Target, a Methanospirillum nucleotidyltransferase family protein: MFDLSDEEYQLLLGILNEHLSGCRVYAFGSRVKGDHHPWSDLDLYIESDKAISSELKEALSESDIPIFVDLIDSQEVSPEFRETLTKVGMVLVATIE

Starting nanobody, numbered sequentially rather than by an antibody scheme: QVQLQESGGGLVQAGGSLRLTCALSERNSIYLRLGWFRQPPGKEREFVASLNTVSGTKHYTDSVKGRFTISRDNAENTLYLQMNSLKTEDTAVYYCAARDLLSESSGGYYDYWGQGTQVTVSS

Predicted starting complex, target first:
């Protein structure tokens, strides 16, 4: 999924589950559409009522995931950003309790 | 829609420092991933560093970690690359680049590129 091995994808999900609660995580951009450049980042949109911790960002950047993962917090962007993501397409990755 | 112009390249001795500057002329794109790339003589263009202007997240290729710092000045609409402890291997044409995070057309690659600035590190 997203041009990650199953092991790499499970590593991503594990990190997200460790550091997030009460949120939905979506992927968007070229890796969702399948037309990505090999050096493309994996773009994640975190829909949450809570601020995203710096520890999550550090855990992702220090992980063995072979591509850069970039997080966008719903609290950091305008409603127009979210509306545009819905139109260009985003895929639910995880619902985290 | 975004125009990029690099400056600050030049000749520097190994161990020295140089700061590259990239002026951005934004049209209507406010959600950008900004980056620096370089092309060493006779080699392919390679990734150096990136900055997500929304999240603030920075990434660096391994060979420059701890020596190079990407940053930006929102008031001046300017991207910087501070290069310290330069090595002869850092000799390259350096490009700044930008990607609109909401663009459908980029394939995840950078959409906008500067003309490049030469950095030469002498031993």
């Amino acid at each position: 999924m997203f041009d990650l091995s199953d092991e790499e994808y499970q590593l991503l999900l594990g990190i997200l589950n460790e550091h997030l609660s009460g949120c939905r995580v979506y992927a968007f951009g070229s890796r969702v559409k399948g037309d990505h450049h090999p050096w493309s980042d994996l773009d994640l949109y975190i829909e949450s009522d809570k601020a995203i911790s710096s520890e999550l960002k550090e855990a992702l950047s220090e992980s063995d995931i072979p591509i850069f993962v970039d997080l966008i917090d719903s609290q950091e962007v305008s409603p127009e950003f979210r509306e545009t993501l819905t139109k260009v397409g985003m895929v639910l990755v995880a619902t985290i309790e | 829609q975004v125009q990029l112009q690099e400056s600050g390249g030049g000749l520097v001795q190994a161990g020295g420092s140089l700061r590259l500057t990239c002026a951005l002329s934004e049209r209507n794109s406010i959600y950008l991933r900004l980056g620096w790339f370089r092309q060493p003589p006779g080699k392919e263009r390679e990734f150096v560093a990136s900055l997500n202007t929304v999240s603030g997240t920075k990434h660096y290729t391994d060979s420059v970690k701890g020596r190079f710092t990407i940053s930006r000045d929102n008031a001046e609409n300017t991207l910087y690359l501070q290069m310290n402890s330069l090595k002869t291997e850092d000799t390259a044409v350096y490009y700044c680049a930008a990607r609109d995070l909401l663009s459908e057309s980029s394939g995840g690659y950078y959409d906008y590129w500067g003309q490049g600035t030469q950095v030469t590190v002498s031993s």

The site centered on the target's acidic D41, D43 and D70, faced by binder R33, N52, S55 and R99. Target W39 and F68 met the nanobody framework, while a helix carrying target F81, T84 and V88 met CDR1 and CDR3. All structures and outcomes here were computed predictions, not measurements.

The predicted effect of R33G+N52Y on binding was detrimental, so the start remained the incumbent. R33 in CDR1 had formed salt bridges with the target's aspartates, and N52 in CDR2 had hydrogen-bonded to target D70. The new design could not be placed reliably, so blaming those lost bonds is an inference.

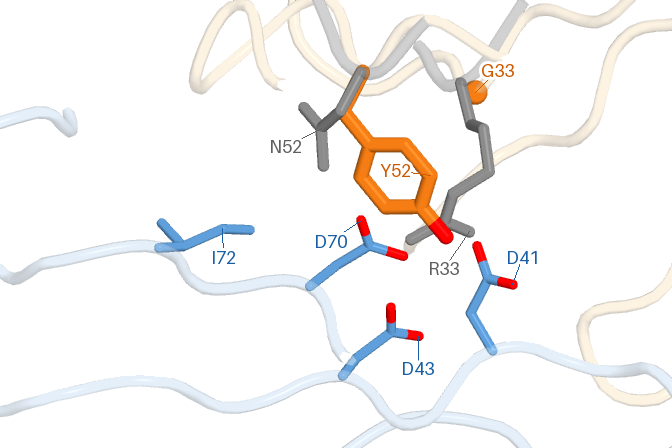
R33G+N52Y near target D41, D43 and D70, with old side chains gray, new ones orange and target residues blue. These views use one predicted model apiece and draw its polar contacts as dashes; a bond that most other predictions lack is treated as absent in the text.

L102F produced tighter modelled binding and became the incumbent. This CDR3 leucine had rested against target F81, T84 and L85. Phenylalanine kept those neighbors and reached F28 and V88 too, suggesting that the ring filled the hydrophobic patch better than leucine.

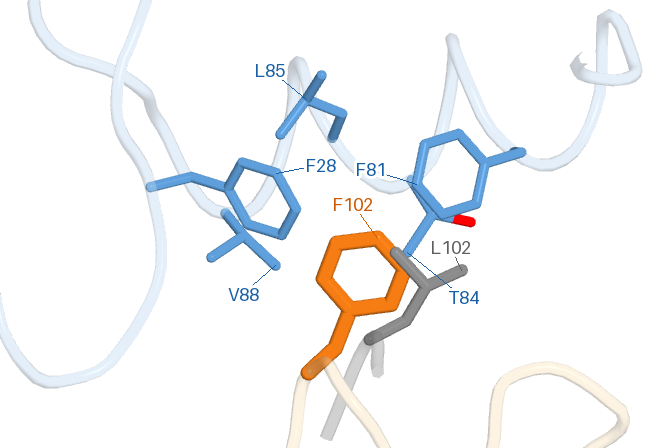
L102F among target F28, F81, T84, L85 and V88.

For Y31D+F102L, the prediction was weakened binding relative to the incumbent. Leucine gave up target V88, undoing the earlier gain. In CDR1, aspartate still touched target F81 but lacked the tyrosine's hydrogen bond to its backbone, though that cost was not isolated.

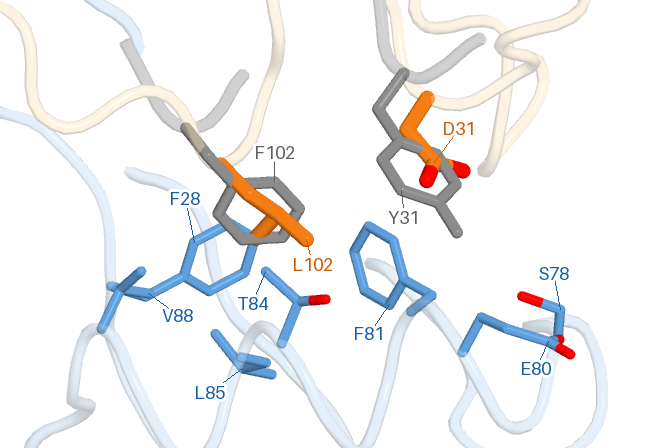
Y31D+F102L near target F28, F81 and V88.

Per the model, R33D+E104F probably impaired recognition of the target. Aspartate replaced the arginine's salt bridges with a negative charge beside target D41 and D70, a likely source of repulsion. In CDR3, F104 traded a salt bridge to target K33 for packing against G29, S30 and K33.

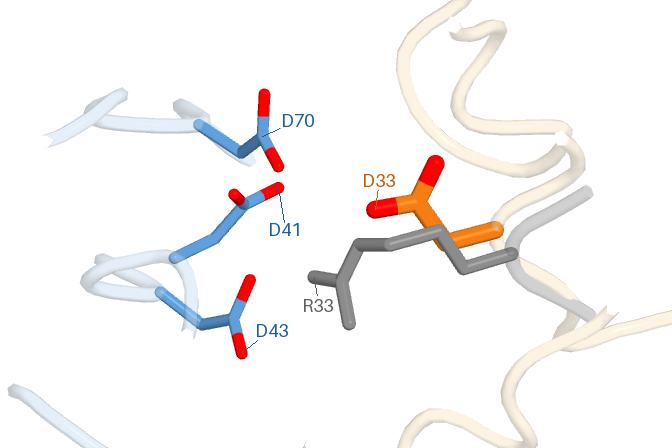
R33D facing target D41, D43 and D70.

T57M+Y109E had a favorable effect on computed binding, and both swaps were carried forward. In CDR2, methionine lost threonine's hydrogen bond to target D70 but lay along target K57, D70 and L71. In CDR3, glutamate left target W39 and added a hydrogen bond to H37. Either the broader packing or the new bond could have been responsible.

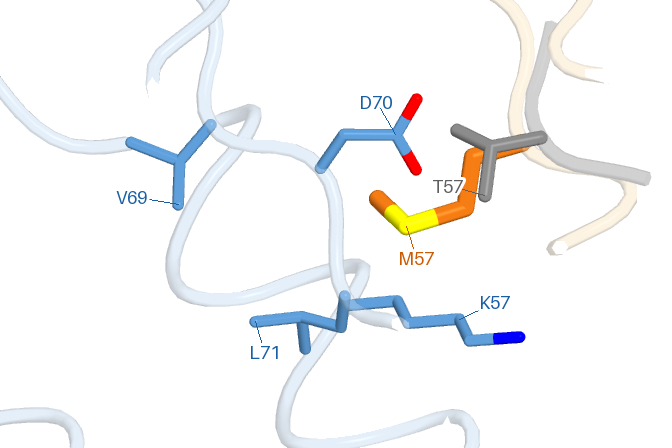
T57M beside target K57, D70 and L71.

What S55Q+F102Y produced was weaker predicted binding. Glutamine abandoned serine's hydrogen bond to target D70 for contacts around L71, I72 and D73. Tyrosine retained only target F81 and T84, perhaps because its hydroxyl suited the greasy patch poorly. Framework F37 and F47 also came away from target W39.

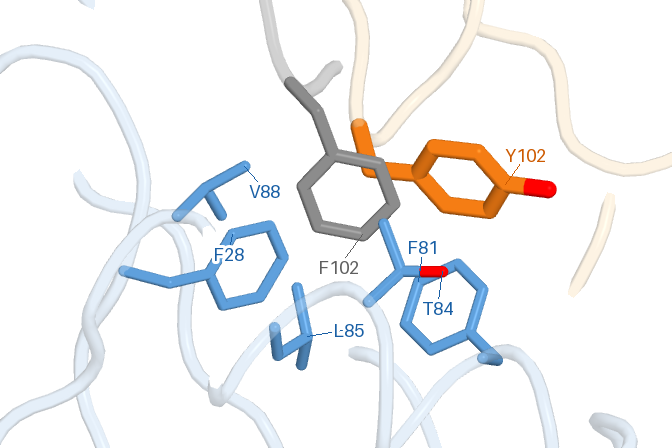
F102Y with target F28, F81, T84, L85 and V88.

With N52E+G107E, modelled binding fell below the incumbent's. E52 stayed against target D70 without asparagine's hydrogen bond, putting acid next to acid. In CDR3, G107 had bonded through its backbone to target S40, whereas glutamate found no stable partner.

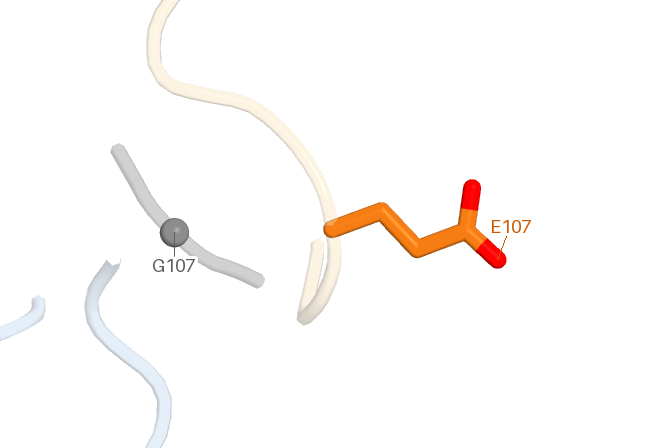
G107E, with the old binder overlaid on the new pose.

N52V alone probably hurt recognition, according to the model. Valine still touched target D70, but its side chain cannot hydrogen-bond, suggesting that this position needed a polar group. The framework's contacts with target W39 disappeared as well.

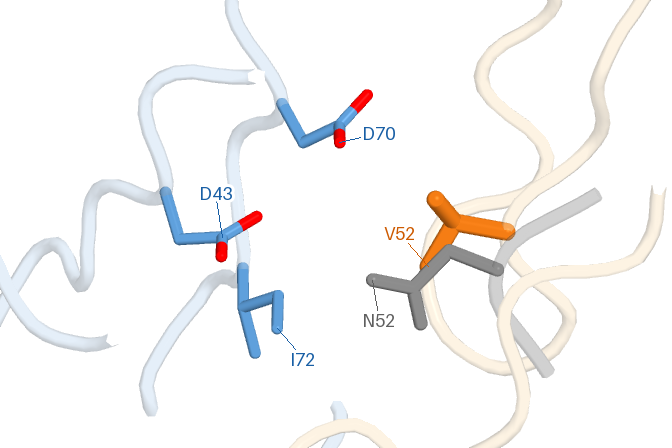
N52V near target D43, D70 and I72.

The computed effect of S55V+S106L was unfavorable. Valine exchanged the hydrogen bond to target D70 for contact with I72, while binder V54 lost its hold on target I72 and F81. L106 in CDR3 merely grazed target D35, apparently adding little where serine had made no lasting contact.

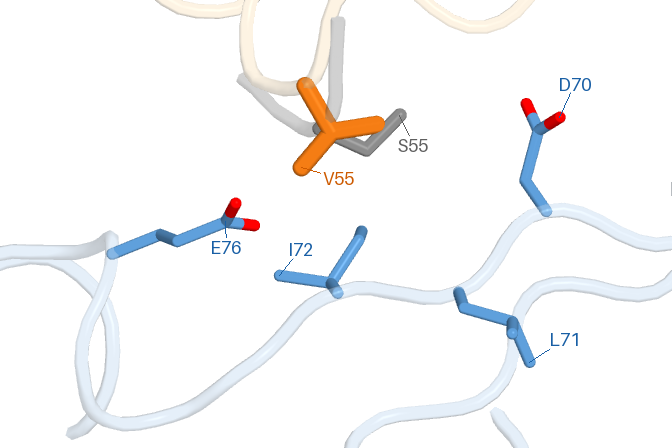
S55V beside target D70, L71 and I72.

S55R produced far weaker predicted binding, and no dependable pose emerged. A positive charge might seem attractive near an aspartate, but serine had already supplied a hydrogen bond to target D70, and arginine was plausibly too bulky to take its place.

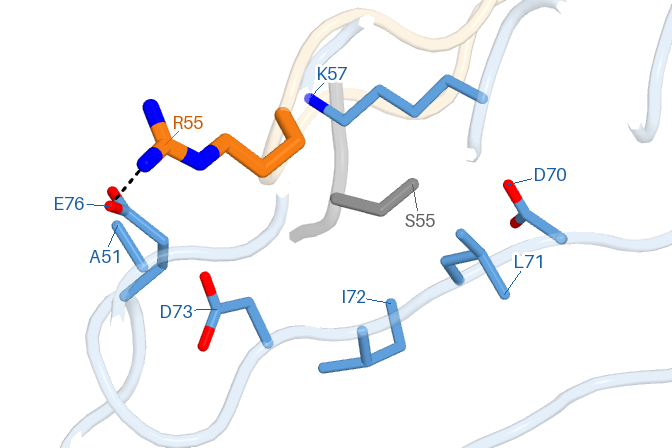
S55R near target K57, D70, D73 and E76.

For S55E+R99Y, the call was again weaker predicted binding than the incumbent's. Glutamate lost the bond to target D70 and formed a salt bridge with target K57, but also sat near the like-charged D73. Position 99 in CDR3 only brushed the target before and after. The pose shifted, separating binder Y31 and V54 from target F81.

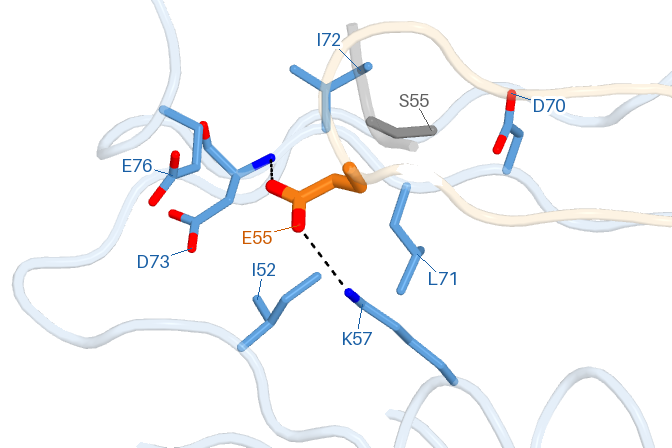
S55E near target K57, D70 and D73.

Per the model, H59T+E104D probably impaired recognition severely. H59 in CDR2 had leaned on target F68, while E104 had hardly reached target K33. That makes the missing histidine ring the likelier cause, but with paired swaps and no trustworthy pose, the contacts could not settle it.

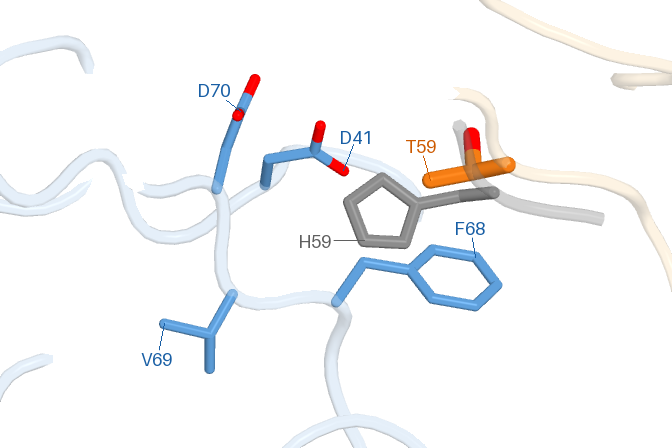
H59T near target D41, F68, V69 and D70.

The effect of N52S+F102M on predicted binding was favorable, making this design the incumbent. Serine preserved the hydrogen bond to target D70 with less bulk. Methionine touched only target E80 and F81, while binder Y31 and V54 gained target V77, and Y31 moved its hydrogen bond to the backbone of target S78. That rearrangement may have offset the reduced packing at 102, though neither swap was tested alone.

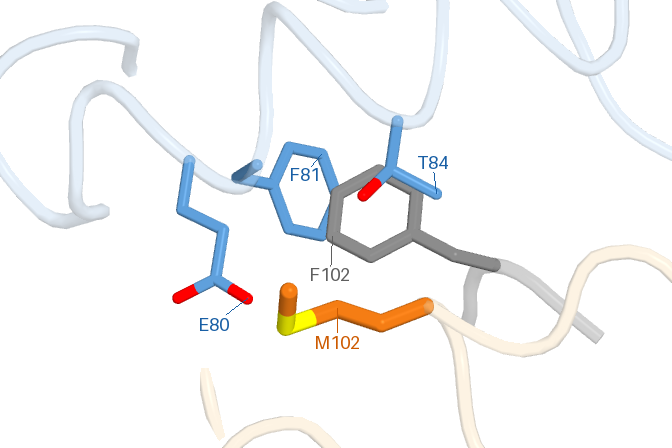
F102M near target E80, F81 and T84, with the old binder overlaid on the new pose.

I30G+M102F gave weaker computed binding. Position 30 in CDR1 had no consistent target contact either way. Phenylalanine refilled the patch between target F28 and V88, but binder Y31 and V54 lost their new contacts around target V77 and S78.

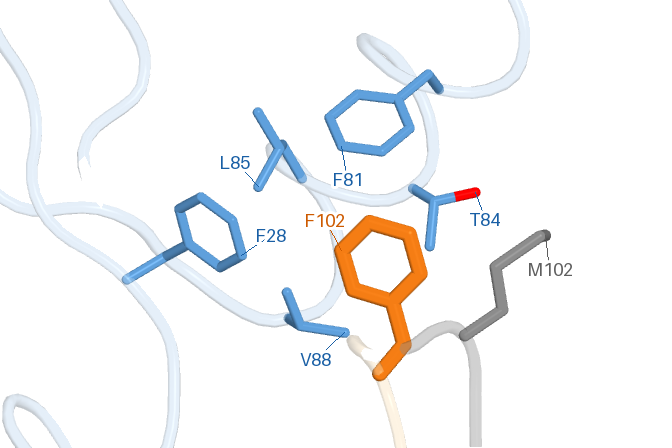
M102F near target F28, F81 and V88, with the old binder overlaid on the new pose.

For L101M+M102F, predicted binding was also weakened relative to the incumbent. CDR3 residue 101 moved from target F81 to F28 and I72. F102 recovered its broad packing, and the contacts with target V77 and S78 again vanished.

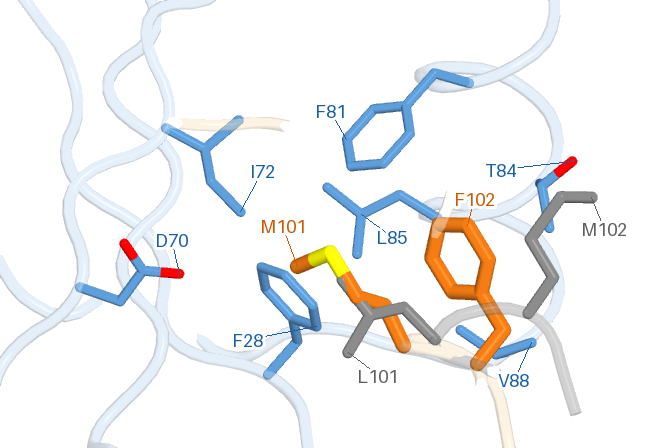
L101M+M102F near target F28, I72 and F81, with the old binder overlaid on the new pose.

The model indicated that M102F+E104Y probably impaired recognition. Tyrosine gave up target V88 and a hydrogen bond to K33, bonding instead to the backbone of target G29. F102 once more came with the loss of target V77 and S78, hinting at a trade-off. Those contacts could not be the whole explanation, since Y31 had also made them in the losing S55Q+F102Y design.

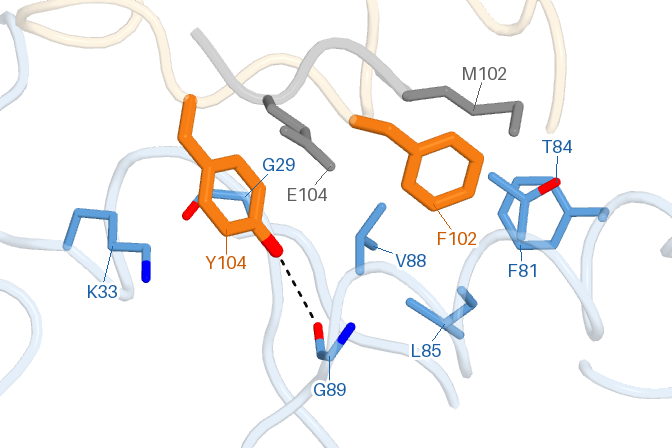
M102F+E104Y near target G29, K33, F81 and V88, with the old binder overlaid on the new pose.

The best design overall was N52S+T57M+L102M+Y109E, predicted to bind far better than the start, with moderate confidence in its interface: QVQLQESGGGLVQAGGSLRLTCALSERNSIYLRLGWFRQPPGKEREFVASLSTVSGMKHYTDSVKGRFTISRDNAENTLYLQMNSLKTEDTAVYYCAARDLMSESSGGEYDYWGQGTQVTVSS

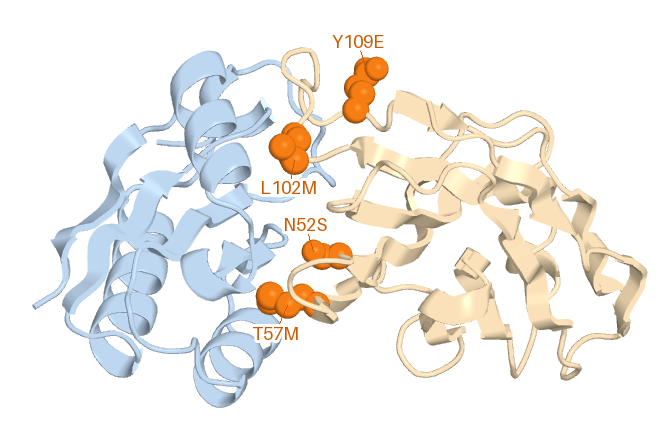
The final complex, with the target pale blue, the binder pale orange and side chains that differ from the start as orange spheres.

The predictions favored meeting the target's aspartates with a positive charge at binder 33, supported by R99, and small hydrogen-bonding side chains at 52 and 55. Around that core, they favored binder F37, F47 and H59 against target W39 and F68, and Y31 and V54 near target V77. Methionine at binder 57 and a glutamate at 109 bonded to target H37 were favored as a pair. At binder 102, they preferred a hydrophobic side chain on target F81: phenylalanine beat leucine, but methionine together with S52 did best despite touching less.

The clearest things to avoid, judging by single-swap predictions, were valine at binder 52 and arginine at 55. Paired swaps also argued against removing R33 or H59, and against placing acids at 33, 52 or 55, beside the target's own negative charges.